Interviewer: The target is a bacterial thiamine-phosphate synthase: MDKPYGLYLILTNPVAGYEACAWAAVNQGLRYLQLRMKHAPREEILEKALSLREITKGSKTLFIVNDHVDIAKEADADGVHLGQEDMSLEEARSMWTAPGKQFGLSTHGVEQELAARDLQPDYIGVGPVFPTPTKDKPDPTVGLEAMGRIIKGSPLSCVAIGGINPENLPQVLEHGAGNFSVVRAVNQSHDPESAIANLMDVWRKHYP

The starting minibinder is: SEEEEAYADQTRRMFRLAREALEAGGPGSALDLKYVLKYMRRLRNQGKLIGLSPEDEADLALFKEEYPEIFAEKDDDQ

Predicted structure:
């Protein structure tokens, strides 16, 4: 079994700025950092992806671009994350054949997790665990119990996502998630390094 | 070696990013600068801050004077 890494940070309009949050992630040794700009022009997304690539390159932090395989490829990101309504994983792999790139896929229940096994992404998101205002069109809440059953039964690397914060993180971990992602818990902080550290302190109490 | 060239490239990139943060000004850039300096300290403590130009060496000296707390901190990264 792969050792859990803890926090997968997703950046969407962070109050401290994208670059500051990326530095905070790198300094805290996070495994994953995702750029997620859903409603920005392509040129803005690319500019930010290039900026974050320069920060993350050479560090332990893998840089993931959300949705846009072409931008991920152009910025030489470490991977791309795709939702159920985005480009298929098969098509994304045909566009980006460089070795060592990560392909992540969102799943929102048992049926999607089972289907993901045939696609063999490098990881899946499992959620939303809790209600979240982060998405424009939220998927139905999966909940803690279903999340735990999915993660326990899945042969894939899993990260719990959706509405997770320091107050409910202990329940997420208790129900079997080794890895978790946040958006608002760090993105709404003017001190992202401290916000990350607080989340990782909670995680380390469960995974010493 | 290829590994040493990678560290030298990373070193040059870190100094460029630090200079850009310093020149941009404002509260967000001050936080960027603080964080990149913390990363540079970590690289230096690991022996990976290599290939400094004379300008880089001068800037590092100034950063150490202006941010002594950052460069005095113990690196928690194993």
């Amino acid at each position: 079994m792969d050792k859990p890494y803890g926090l997968y940070l997703i950046l969407t309009n962070p109050v401290a700025g994208y670059e500051a949050c990326a530095w905070a992630a790198v300094n805290q040794g996070l495994r994953y950092l995702q750029l997620r700009m859903k409603h920005a022009p392509r040129e803005e997304i690319l500019e930010k992806a290039l900026s974050l690539r320069e920060i993350t390159k050479g560090s332990k932090t893998l840089f993931i671009v959300n949705d846009h395989v072409d931008i991920a490829k152009e910025a030489d990101a470490d991977g791309v994350h795709l939702g159920q309504e985005d480009m298929s994983l098969e098509e994304a792999r045909s566009m980006w054949t460089a070795p060592g790139k990560q392909f992540g896929l969102s799943t929102h229940g048992v049926e999607q997790e089972l289907a993901a096994r045939d696609l063999q992404p490098d990881y899946i998101g499992v959620g939303p665990v809790f209600p979240t205002p982060t998405k424009d069109k939220p998927d139905p809440t999966v909940g803690l119990e279903a999340m735990g059953r999915i993660i326990k039964g899945s042969p894939l690397s899993c990260v719990a996502i959706g509405g997770i914060n320091p107050e409910n993180l202990p329940q997420v971990l208790e129900h079997g998630a080794g890895n978790f992602s946040v958006v608002r818990a760090v993105n709404q902080s003017h001190d992202p390094e401290s916000a990350i550290a607080n989340l990782m302190d909670v995680w380390r109490k469960h995974y010493p | 070696s290829e590994e040493e060239e990678a560290y030298a490239d990373q070193t040059r990139r870190m100094f460029r990013l630090a200079r850009e943060a310093l020149e941009a000004g404002g509260p967000g850039s001050a936080l960027d600068l603080k964080y990149v300096l913390k990363y540079m300290r970590r690289l230096r403590n690991q022996g990976k801050l290599i290939g400094l130009s004379p300008e880089d060496e001068a800037d590092l000296a100034l950063f150490k004077e202006e941010y002594p707390e950052i460069f005095a901190e113990k690196d928690d990264d194993q």

Designer: All the structures and binding outcomes here are computed, with no measured affinities behind them.

Interviewer: The first candidate is Y35I. The binder's Tyr35, in helix 2, rests against the target's Ala20, Trp23 and Glu193, and hydrogen-bonds to Asn27, Asp191 and the Glu193 backbone. What happens?

Designer: It is predicted to bind far more weakly, and no reliable pose emerges. The shorter isoleucine probably cannot replace the broad ring and its hydroxyl. The starting design remains the template, our best so far.

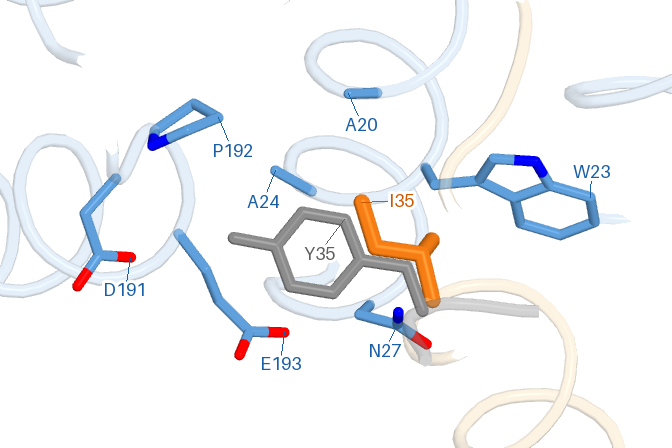
Y35I laid onto the template's pose, with the old side chain gray, the new one orange and target residues, including Trp23 and Glu193, blue. The close-ups each come from a single predicted structure, whose polar contacts are dashed; the discussion ignores those that don't recur across predictions.

Interviewer: In the same helix, Asp32 hydrogen-bonds to the backbone of the target's Ala20 and sits near its negatively charged Glu19. What about D32L?

Designer: Predicted binding is about the same, so the template stays. Leucine touches both residues. Relief from charge repulsion may be offset by the lost hydrogen bond or the added bulk.

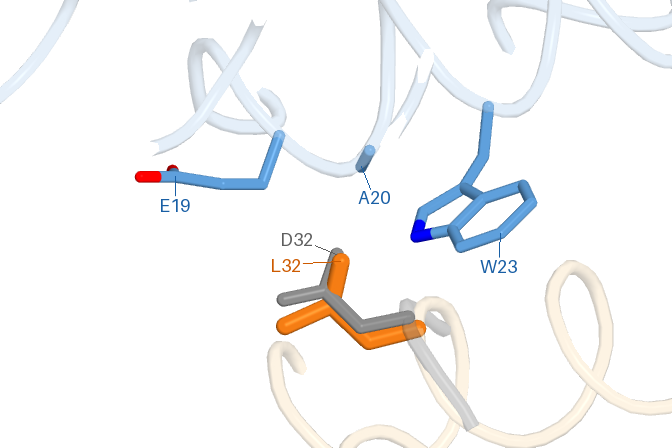
D32L beside the target's Glu19, Ala20 and Trp23.

Interviewer: And Y39P? That helix 2 tyrosine lies against the target's Trp23 and Val26.

Designer: The mutation is predicted to impair binding severely and is dropped. The binder cannot be placed with confidence. Proline removes the ring and tends to disrupt helices, and either could be responsible.

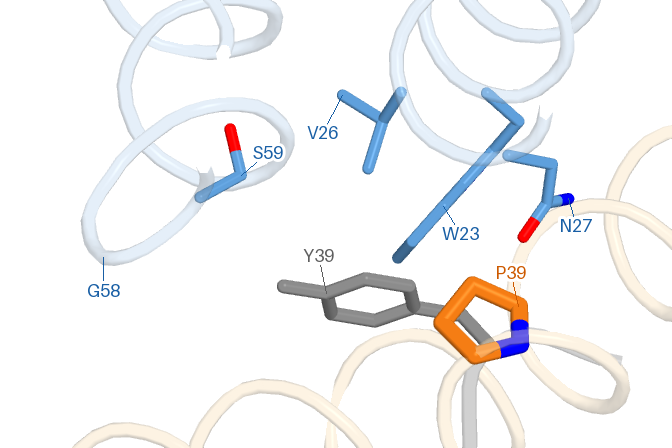
Y39P laid onto the template's pose, near the target's Trp23 and Val26.

Interviewer: In binder helix 1, Arg13 leans on the target's Glu54 and Lys57 and hydrogen-bonds to their backbones. How does R13Q fare?

Designer: It is predicted to bind much more weakly, with no dependable pose. Glutamine is shorter and neutral, and probably cannot reproduce those bonds. Arg13 stays.

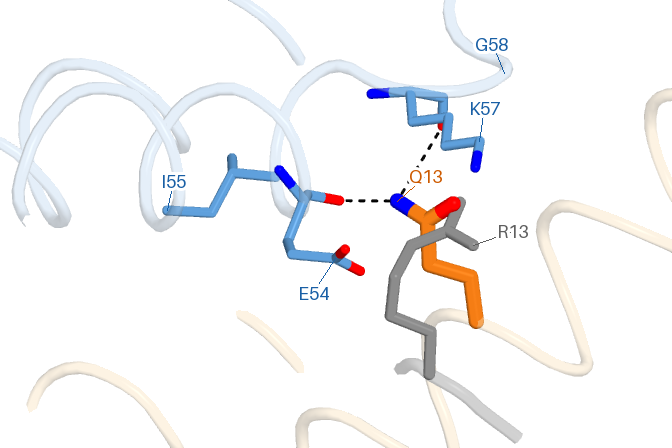
R13Q with the target's Glu54, Ile55, Lys57 and Gly58.

Interviewer: D32A returns to the aspartate beside the target's Glu19 and Ala20. What does alanine do?

Designer: It is predicted to improve binding, and this candidate becomes the template. Ala32 nestles against Ala20. Leucine also removed the charge, without a gain, so the likely advantage is being both neutral and small.

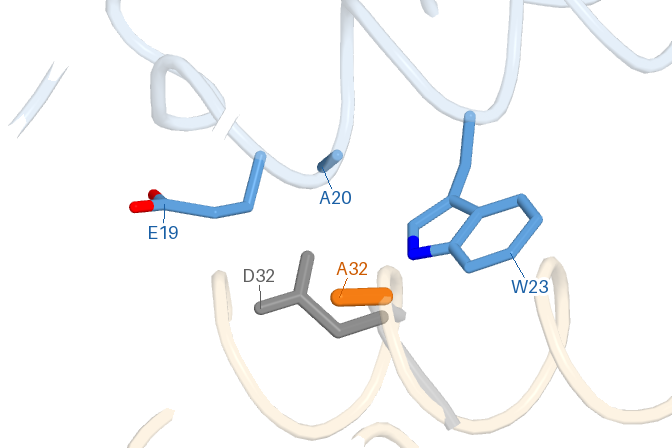
D32A beside the target's Glu19, Ala20 and Trp23.

Interviewer: Arg16, in binder helix 1, forms a salt bridge with the target's Glu54. What about R16N?

Designer: That is predicted to weaken binding, so it is not kept. Asn16 makes no lasting contact, and the binder's Arg13 stops resting against Glu54. The bridge may help hold its neighbor in place.

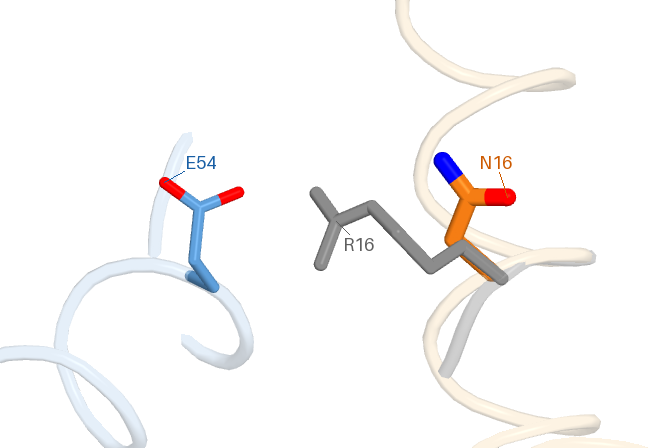
R16N with the target's Glu54.

Interviewer: Next is Y35W. In this template, Tyr35 touches the target's Ala20, Trp23, Ala24, Pro192 and Glu193, with hydrogen bonds to Asn27 and Glu193.

Designer: This candidate is predicted to bind far more weakly. The binder adopts a different pose, with Trp35 against the target's Glu19, Ala20 and Trp23. With isoleucine also disfavored, the site seems to suit tyrosine's particular shape and hydroxyl, so Tyr35 stays.

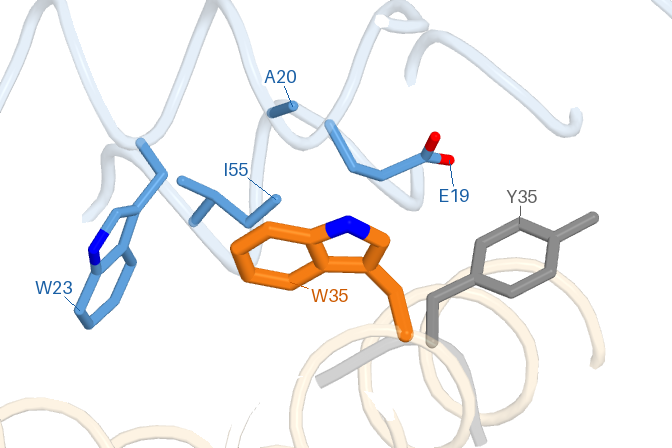
Y35W with the old binder laid onto the new pose, near the target's Glu19, Ala20 and Trp23.

Interviewer: Gly28, in binder helix 2, only grazes the target's Ala16 and Ala20. What comes of G28E?

Designer: It is predicted to strengthen binding and joins D32A in the template. Glu28 lies against Ala16 and Gly17 in a target loop. No salt bridge appears, so the gain may come from added contact surface or a steadier helix.

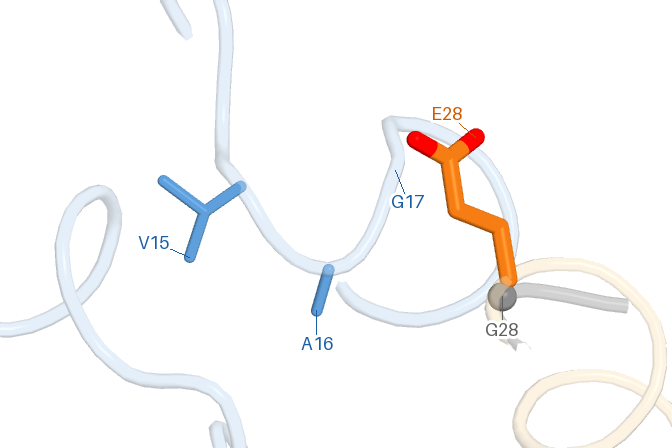
G28E with the target's Val15, Ala16 and Gly17.

Interviewer: What about R13K, at the arginine that holds the target's Glu54 and Lys57?

Designer: The lysine candidate is predicted to bind more weakly and is set aside. It keeps the hydrogen bonds to both backbones and still leans on Glu54, but no longer on Lys57. Arginine's flat guanidinium group probably supplies a fit that charge alone does not.

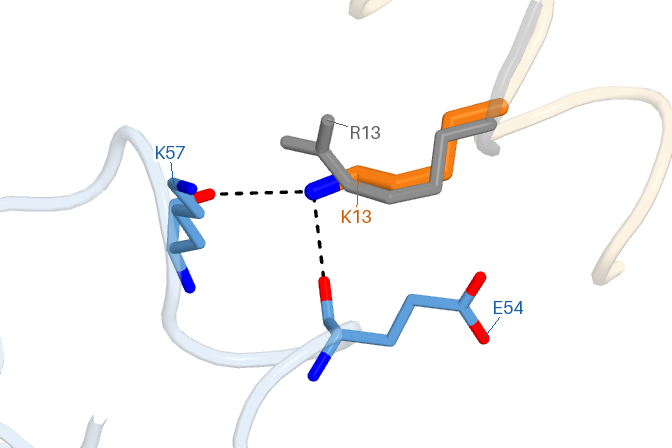
R13K with the target's Glu54 and Lys57.

Interviewer: L62E changes a leucine in binder helix 3 that has no persistent contact with the target. Does it matter?

Designer: Binding is predicted to be essentially unchanged, and the template keeps leucine. Glu62 does not engage the target either, which probably explains the indifference.

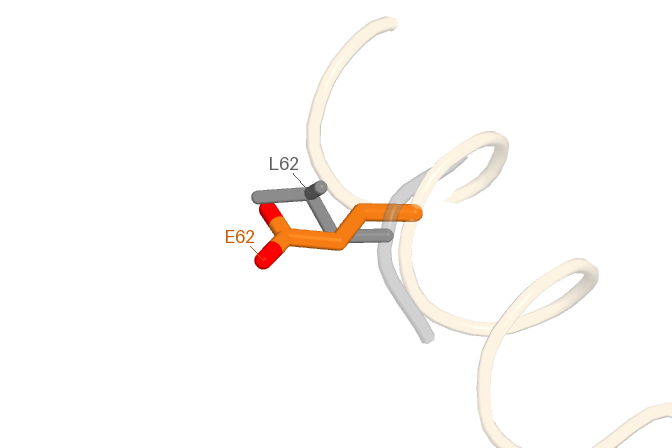
L62E, with no target residue near enough to draw.

Interviewer: R16H puts histidine where arginine bridges to the target's Glu54. What is the result?

Designer: It is predicted to impair binding, so Arg16 remains. Like asparagine, histidine finds no steady partner. It is shorter than arginine and mostly uncharged at neutral pH, which suggests that the bridge needs reach and positive charge.

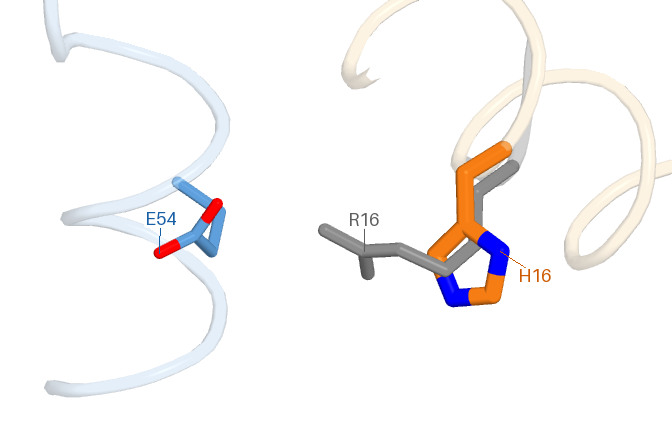
R16H with the target's Glu54.

Interviewer: And R13E, where arginine bonds to the backbones of the target's Glu54 and Lys57?

Designer: That is predicted to weaken binding greatly and is rejected. There is no trustworthy pose to inspect, but a negative carboxylate cannot donate hydrogen bonds to backbone carbonyls, and Glu54 may repel it.

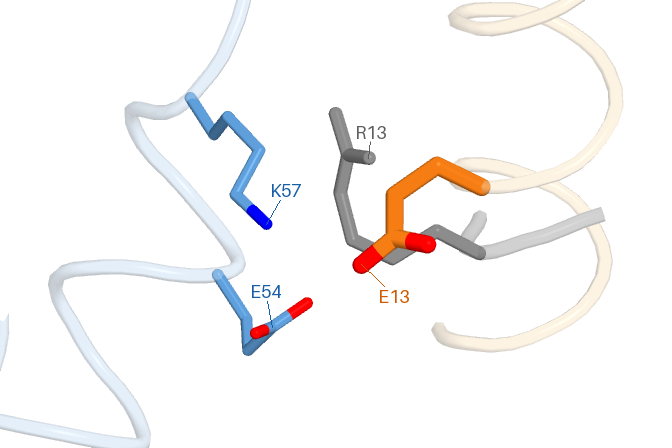
R13E with the target's Glu54 and Lys57.

Interviewer: Val36, in binder helix 2, sits against the target's Trp23. How does V36G do?

Designer: This candidate is predicted to bind more tightly and becomes the template. Gly36 only brushes Trp23, so the contacts do not explain the gain. Perhaps removing the side chain lets neighboring residues settle better around the tryptophan.

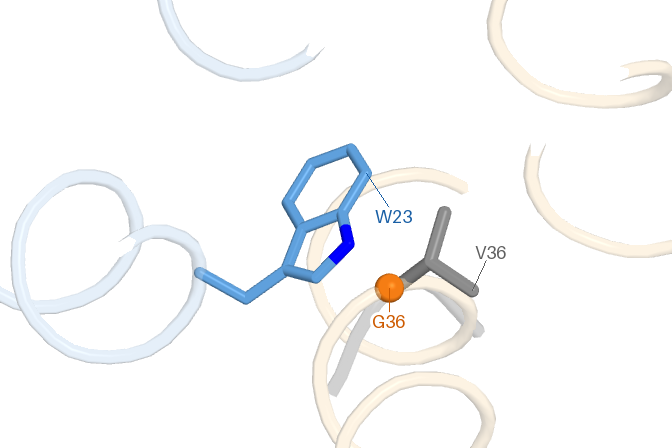
V36G beside the target's Trp23.

Interviewer: Leu17, in binder helix 1, contacts the target's Trp23, Glu54 and Ile55. What about L17E?

Designer: It is predicted to bind far more weakly, so leucine stays. Glu17 still touches Glu54 and Ile55, but loses Trp23 and brings a negative charge close to Glu54. Those costs apparently outweigh new contacts from the binder's Gln10 and Tyr39 to the target's Gly58 and Asn27, respectively.

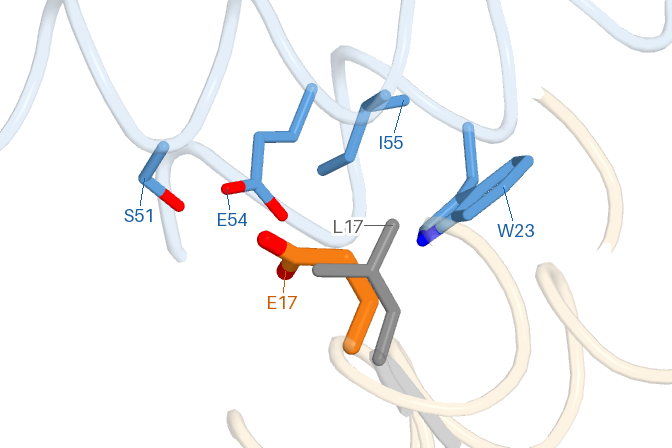
L17E among the target's Trp23, Ser51, Glu54 and Ile55.

Interviewer: Lys38, in binder helix 2, makes a salt bridge with the target's Glu193. What does K38E do?

Designer: It is predicted to leave binding about where it was, and the template keeps lysine. Glu38 sits near the like-charged Glu193, so the contacts do not account for this tolerance. Water may screen the pair.

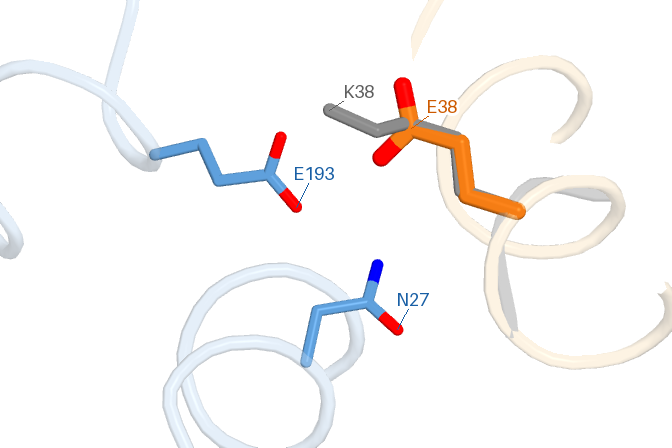
K38E with the target's Asn27 and Glu193.

Interviewer: Which candidate is best overall?

Designer: G28E/D32A/V36G, which has a confidently modelled interface and is predicted to bind far more tightly than the start. Its sequence is: SEEEEAYADQTRRMFRLAREALEAGGPESALALKYGLKYMRRLRNQGKLIGLSPEDEADLALFKEEYPEIFAEKDDDQ

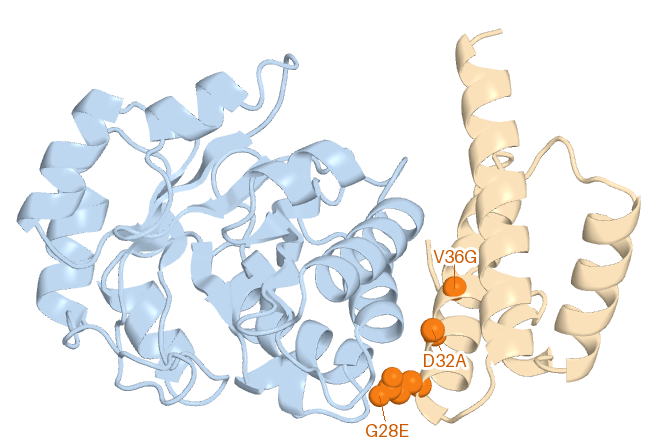
The final complex, with the target pale blue, the binder pale orange and side chains that differ from the start as orange spheres.

Interviewer: What does this target want from a binder?

Designer: The predictions favor nonpolar and aromatic side chains around the target's Trp23, supplied by the binder's Leu17, Tyr35 and Tyr39. They also favor two arginines: Arg13 for the backbones of the target's Glu54 and Lys57, and Arg16 for Glu54's charge. The binder's Met14, Leu31 and Arg42 make contacts too, but no candidate tests them.

Along helix 2, they favor small residues facing the target's Ala20 and Trp23, namely alanine at 32 and glycine at 36, plus glutamate at 28 to reach the target's loop. Binder positions 38 and 62 tolerate glutamate without benefiting from it.

They argue against acids at binder positions 13 and 17, shorter replacements for Arg13 or Arg16, isoleucine or tryptophan at 35, and proline at 39.